The target was a DUF7674 domain-containing protein from Sphingobacterium, or possibly one domain of it: MMNIKQAQEIIVSVIPSVQTEILRPENVGNPLTIIRILTAYIEKMIAQACEDELGKALHLMEYMHEKGEWRLQNAVENIFVFSLDSILNACPESRRGQVTGKIPIGIYTAYVNQIYRSGS

The starting design was a minibinder of 94 residues: SGWELLSKKEKEFIEDFVDTQDYLRDQAIKLAKSDKPADKIRHKKTIKQARLSIKKFDEHAEEKKDEYSDLALKLYKEARKEKIKELKEADKLV

The site was a largely helical face of the target, engaged by two binder helices. On helix 1, E12 and D16 formed salt bridges with target R71, T20 hydrogen-bonded to target N74, and Y23 and L24 lay against target I79 and F82, respectively. On helix 2, R42 paired with target D85, Q49 hydrogen-bonded to target N78, and F57 and H60 rested on target W70.

All structures and binding outcomes described here were computed, not measured. Each mutant was built from and compared with the reference, the best design up to that point, and all substitutions were in the binder.

The first mutant combined F13H, R42W and K48D, and was predicted to leave the stability of the complex essentially unchanged. W42 exchanged the salt bridge with target D85 for a hydrogen bond and laid its ring against target F82 and I115. H13 lost contact with target W70, while D48 gave up a hydrogen bond to the backbone of target R117. Gains and losses may have cancelled, and the starting design remained the reference.

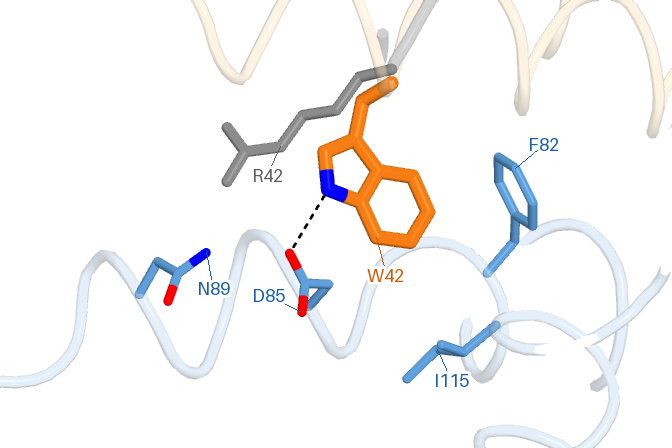
R42W beside target F82, D85, N89 and I115, with the old side chain in gray, the new one in orange and target residues in blue. In every panel, a dashed line is a polar contact in that particular model; the text goes by what most predictions agree on, which may be fewer bonds.

D16N and Q49L together were predicted to destabilize the complex severely. D16 had supplied a charge partner for target R71, and Q49 a hydrogen bond to target N78; asparagine lacks that charge, and a leucine side chain cannot hydrogen-bond. The mutant could not be placed reliably on the target, so its contacts and the share of each substitution were unknown.

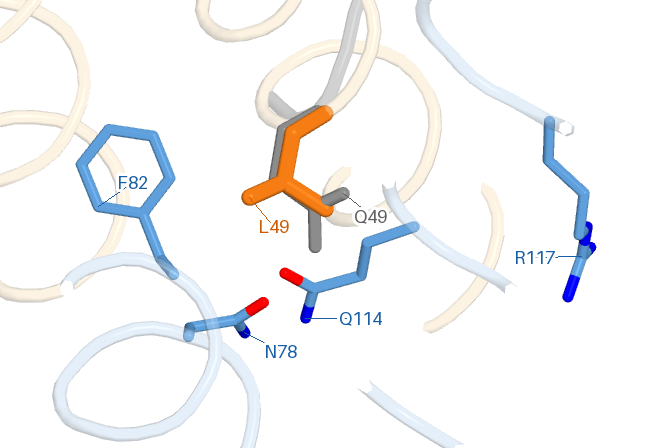
Q49L with target N78, F82, Q114 and R117.

For Q49T, S53Q and K56M, the prediction was again a large destabilization, with no dependable binding arrangement. Threonine was possibly too short to reach target N78 as Q49 had, and methionine could not reproduce the salt bridge between K56 and target E77. Glutamine also added bulk where S53 had only grazed target N74 and N78.

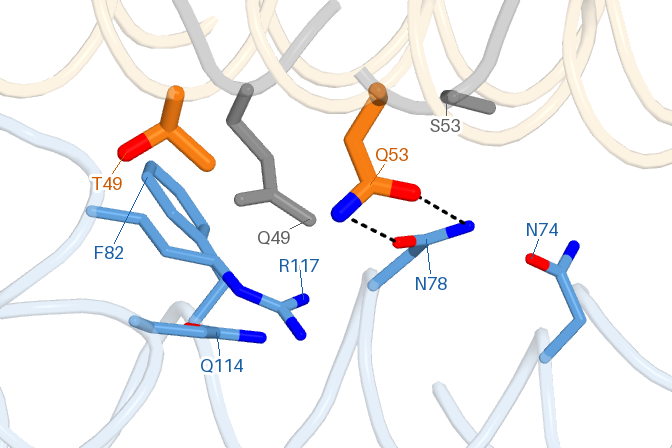
Q49T and S53Q with target N74, N78, F82, Q114 and R117.

A mutant carrying L24I and H60D was predicted to be far less stable in complex than the reference. I24 still touched target F82, and D60 kept contact with target W70 while adding a hydrogen bond to it. The likelier cost lay elsewhere: binder T20 lost its hydrogen bond to target N74, and binder F57 left W70. New contacts made by binder D19, Y23 and R42 apparently did not compensate.

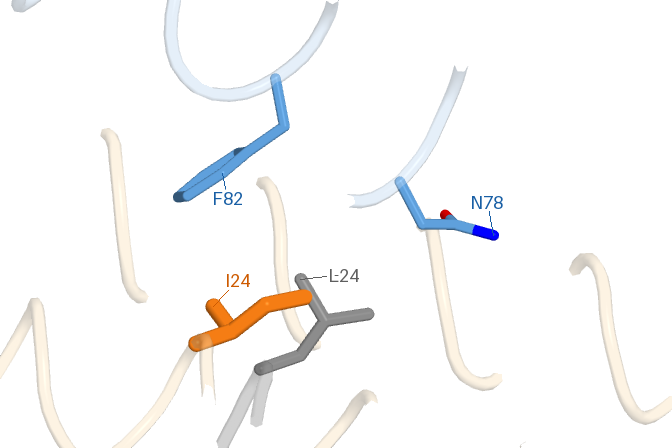
L24I with target N78 and F82.

The single substitution Y23N was predicted to destabilize the complex greatly. The tyrosine on helix 1 had lain against both R36 and I79 of the target, whereas asparagine reached only I79. A broad aromatic ring can cover an aliphatic side chain and the stem of an arginine together, which a small amide probably could not.

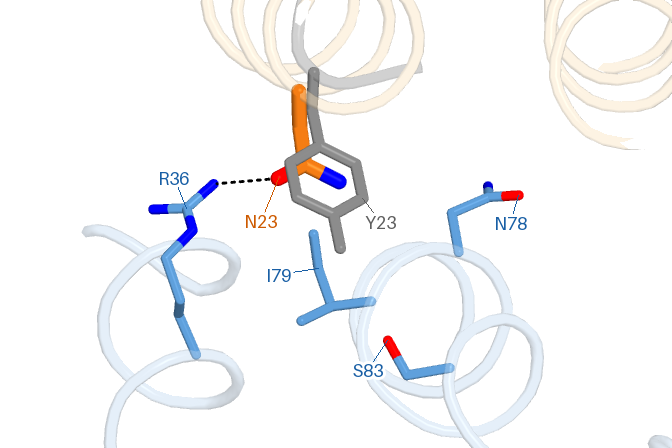
Y23N with target R36, N78, I79 and S83.

Q49M, also made alone, was predicted to destabilize the complex. Methionine kept the contact with target F82 and reached target Q114, but the hydrogen bond to target N78 disappeared, as did that between binder T20 and target N74. Because methionine and glutamine are similar in length, the result suggested that this helix 2 position needed a polar tip as well as reach.

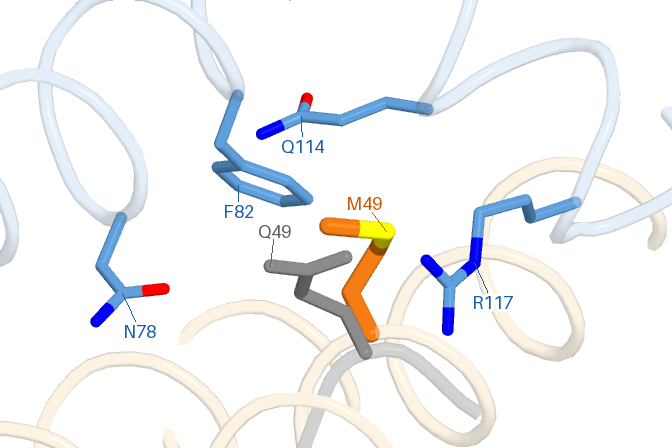
Q49M with target N78, F82, Q114 and R117.

Destabilization was also predicted for E12A with F13R. Alanine removed the salt bridge to target R71 and hardly reached that residue, while R13 only brushed target W70, on which the phenylalanine had rested. This end of helix 1 thus seemed to loosen, although the two effects could not be separated.

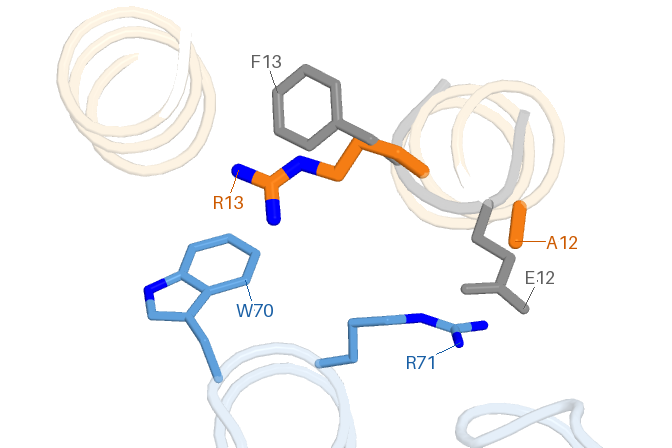
E12A and F13R with target W70 and R71.

The pair K45R and H60R was predicted to stabilize the complex. R45 retained the lysine's contact with target S118 and extended to target I115, and R60 took the histidine's place against target W70. Binder F13 drew away from W70, and binder K56 no longer lay near the like charge of target R117. Arginine's long chain and flat, charged end suit both an aliphatic neighbour and an indole ring, so either substitution could have contributed. This mutant became the reference.

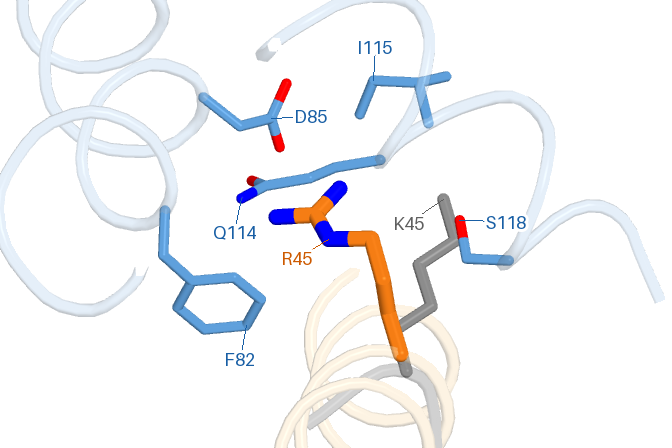
K45R with target F82, D85, Q114, I115 and S118.

Adding S53T was predicted to stabilize the complex further. Where serine had made only glancing contact with target N74 and N78, threonine formed a hydrogen bond to N78. Its extra methyl group may have held the hydroxyl in a suitable orientation. Farther along helix 2, R42 gained contact with target N89, and K48 hydrogen-bonded to the backbone of target S118. T53 was carried forward with R45 and R60.

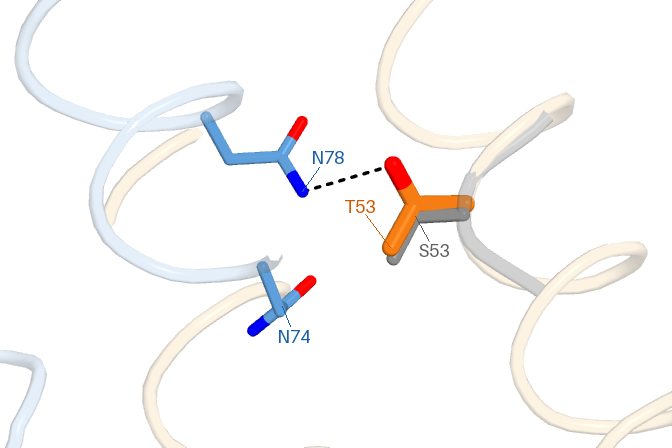
S53T with target N74 and N78.

When F13V, L52F and R60M were introduced, the complex was predicted to be destabilized. F52 and M60 kept their predecessors' partners, target R117 and W70, and V13 lost what little contact F13 had with W70. Methionine, however, could not offer the indole ring a positive charge. The salt bridge from binder K56 to target E77 and a hydrogen bond then present between binder Y23 and target S83 also vanished, leaving several plausible causes.

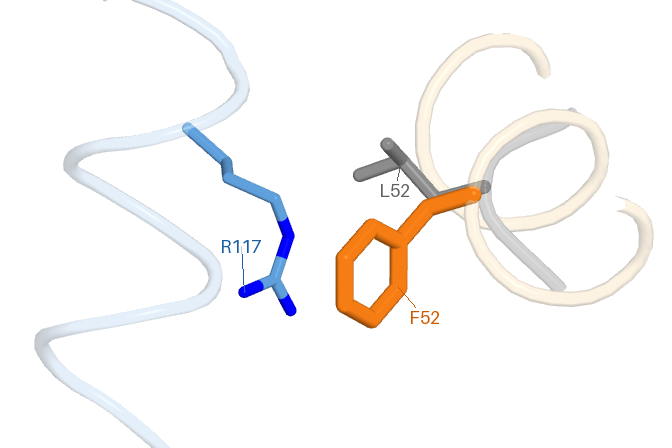
L52F with target R117.

E59K and E63K, two charge reversals on helix 2, were predicted neither to stabilize nor to destabilize the complex appreciably. Neither position engaged the target consistently as glutamate or as lysine, which probably explained the tolerance. The reference was retained.

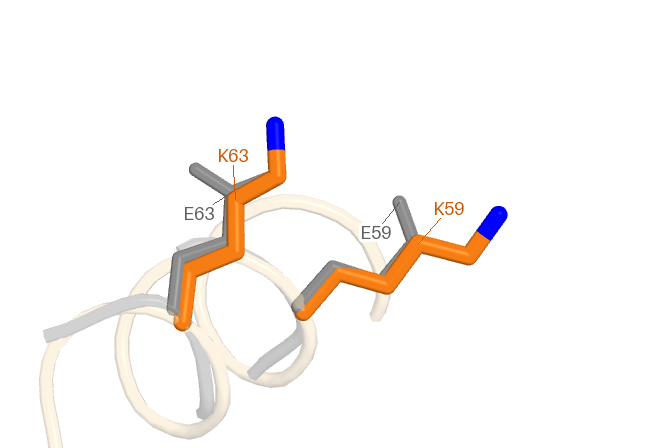
E59K and E63K, with no target residue near enough to be drawn.

The combination of E12R, Y23G and Q49W was predicted to be strongly destabilizing, and no trustworthy placement on the target emerged. Each substitution had a possible cost. Arginine put a positive charge where E12 had paired with target R71, glycine removed the ring covering target R36 and I79, and tryptophan replaced the amide bonded to target N78 with a bulky, rigid group.

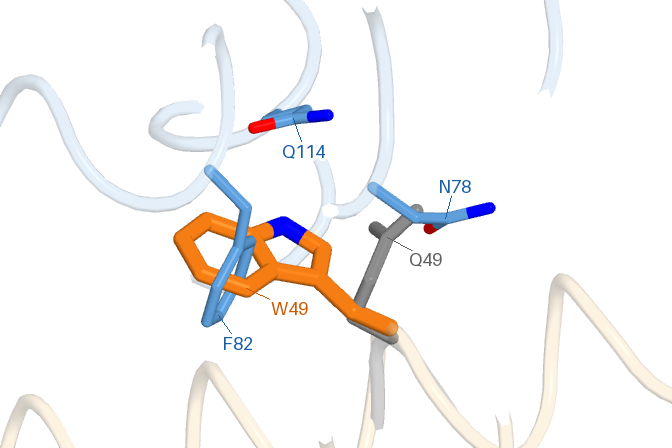
Q49W with target N78, F82 and Q114, the mutant being superimposed on the earlier design's pose.

A large predicted destabilization followed from E12Y, R45W and Q49M. Y12 still touched target R71, but without a salt bridge. W45 lay against target D85 and S118, losing both the I115 contact and a salt bridge that R45 made with D85 in this reference. M49 again lacked the hydrogen bond to target N78. Nonpolar contact thus appeared a poor replacement for these polar pairings.

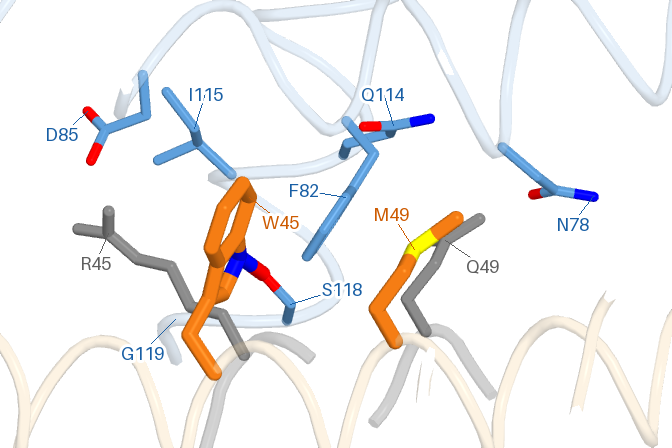
R45W and Q49M with target N78, F82, D85, Q114, I115, S118 and G119.

Q49R by itself left the predicted stability of the complex about the same. Unlike methionine, arginine preserved the hydrogen bond to target N78 along with the F82 contact, and it added a salt bridge to target E77 and contact with Q114. The loss of binder Y23's bond to target S83, and of binder L52's contact with target R117, may have offset these gains. The substitution was not adopted.

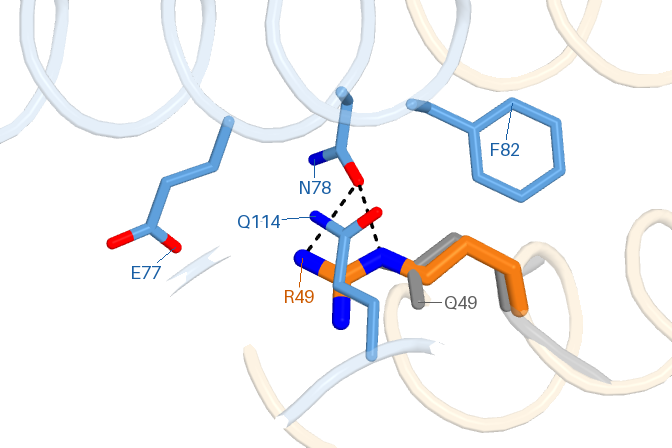
Q49R with target E77, N78, F82 and Q114.

The conservative substitution E10D had no appreciable predicted effect on the complex and was not kept. It shortened an acidic side chain on helix 1 that made no lasting contact with the target in either form.

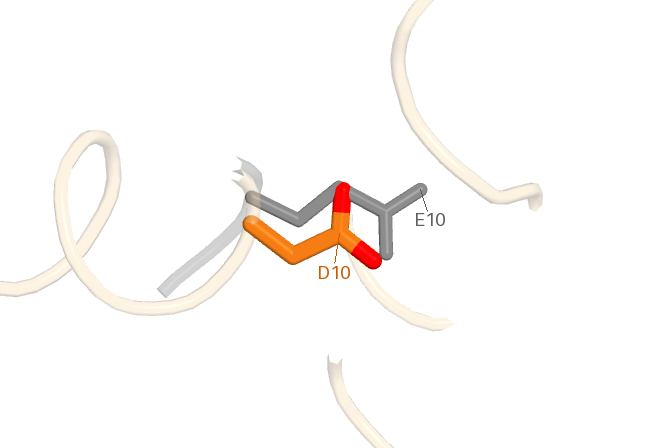
E10D, with no target residue close enough to appear.

T20L, L52D and F57M were jointly predicted to destabilize the complex by a wide margin. L20 touched target L32 and N78 but could not hydrogen-bond to target N74. M57 stayed on target W70 while leaving N74, and binder T53 lost its bond to N78. D52 gained a salt bridge with target R117, and binder K56 a hydrogen bond to N74, yet these seemed not to make up for disturbing both threonine sites.

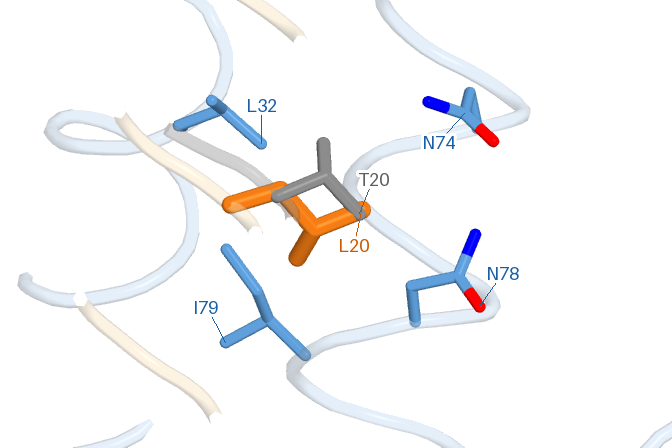
T20L with target L32, N74, N78 and I79.

The mutant bearing K9E, D16T and Q49R was predicted to stabilize the complex. T16 gave up the aspartate's salt bridge to target R71 and its contact with L32, settling instead against target W70 and R71. R49 kept the hydrogen bond to target N78 and touched F82, Q114 and S120, while position 9 remained out of steady contact. Since Q49R alone had been neutral, the gain probably required another substitution, most plausibly D16T, although this was not isolated. All three entered the reference.

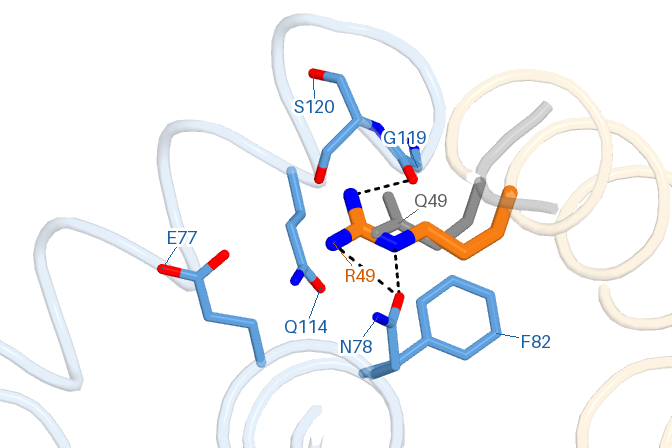
Q49R with target E77, N78, F82, Q114, G119 and S120.

On this background, T46L was predicted to destabilize the complex. Leucine touched target F82 just as threonine had, but binder L24 shifted from F82 to target N78. The larger side chain may have crowded its helix 1 neighbour off the aromatic ring, so that added hydrophobic bulk brought no benefit.

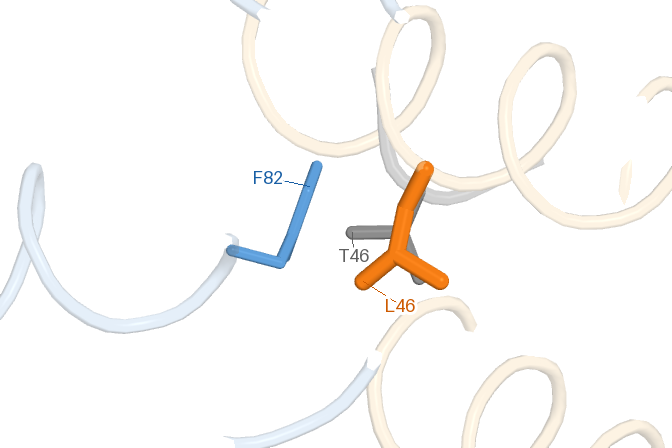
T46L with target F82.

E63K alone was predicted to be essentially neutral for the complex. As when it accompanied E59K, neither the old nor the new side chain held a contact with the target, and the reference stood.

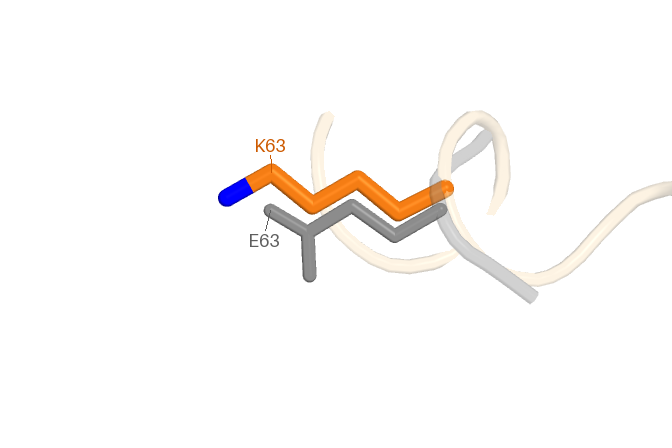
E63K, shown without target residues because none was close enough.

The best design therefore carried K9E, D16T, K45R, Q49R, S53T and H60R. It had a confidently modelled interface and was predicted to form a far more stable complex than the starting design.

Its sequence was: SGWELLSKEEKEFIETFVDTQDYLRDQAIKLAKSDKPADKIRHKRTIKRARLTIKKFDERAEEKKDEYSDLALKLYKEARKEKIKELKEADKLV

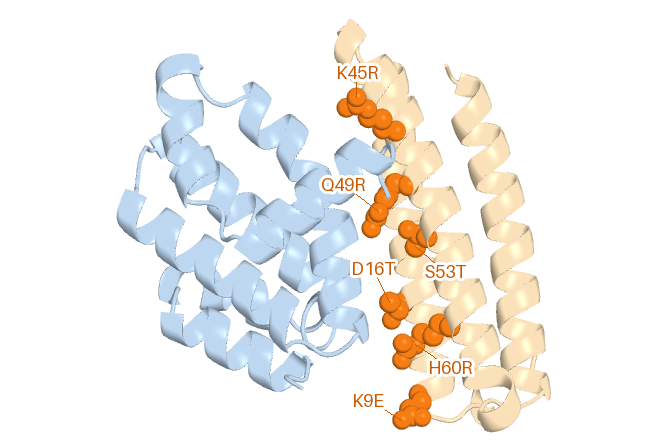
The whole final complex, with the target in pale blue, the binder in pale orange and side chains that differ from the start as orange spheres.

Overall, the predictions favored hydrogen-bonding side chains facing target N74 and N78: threonine at binder positions 20 and 53, and a long polar residue, glutamine or arginine, at 49. Around these, they favored an aromatic ring at 23 over target R36 and I79, with L24 and a compact T46 sharing target F82. Target W70 was covered by binder F13, T16, F57 and R60. Binder E12 and R42 paired with target R71 and D85, although tryptophan at 42 was tolerated in one combination and the acid at 16 proved dispensable. The arginines at 45 and 60 were favored as a pair, but R45 was not among the final contacts.

The predictions disfavored a nonpolar residue at 49, a small amide at 23 and leucine at 46. Mutants that removed the acid at 12 or the hydroxyl at 20 also fared poorly, though always alongside other substitutions. Changes at 10, 59 and 63, away from the interface, made little difference. Designs were best served by preserving the hydrogen bonds to the target's two asparagines, whose loss was not repaid by new contacts elsewhere.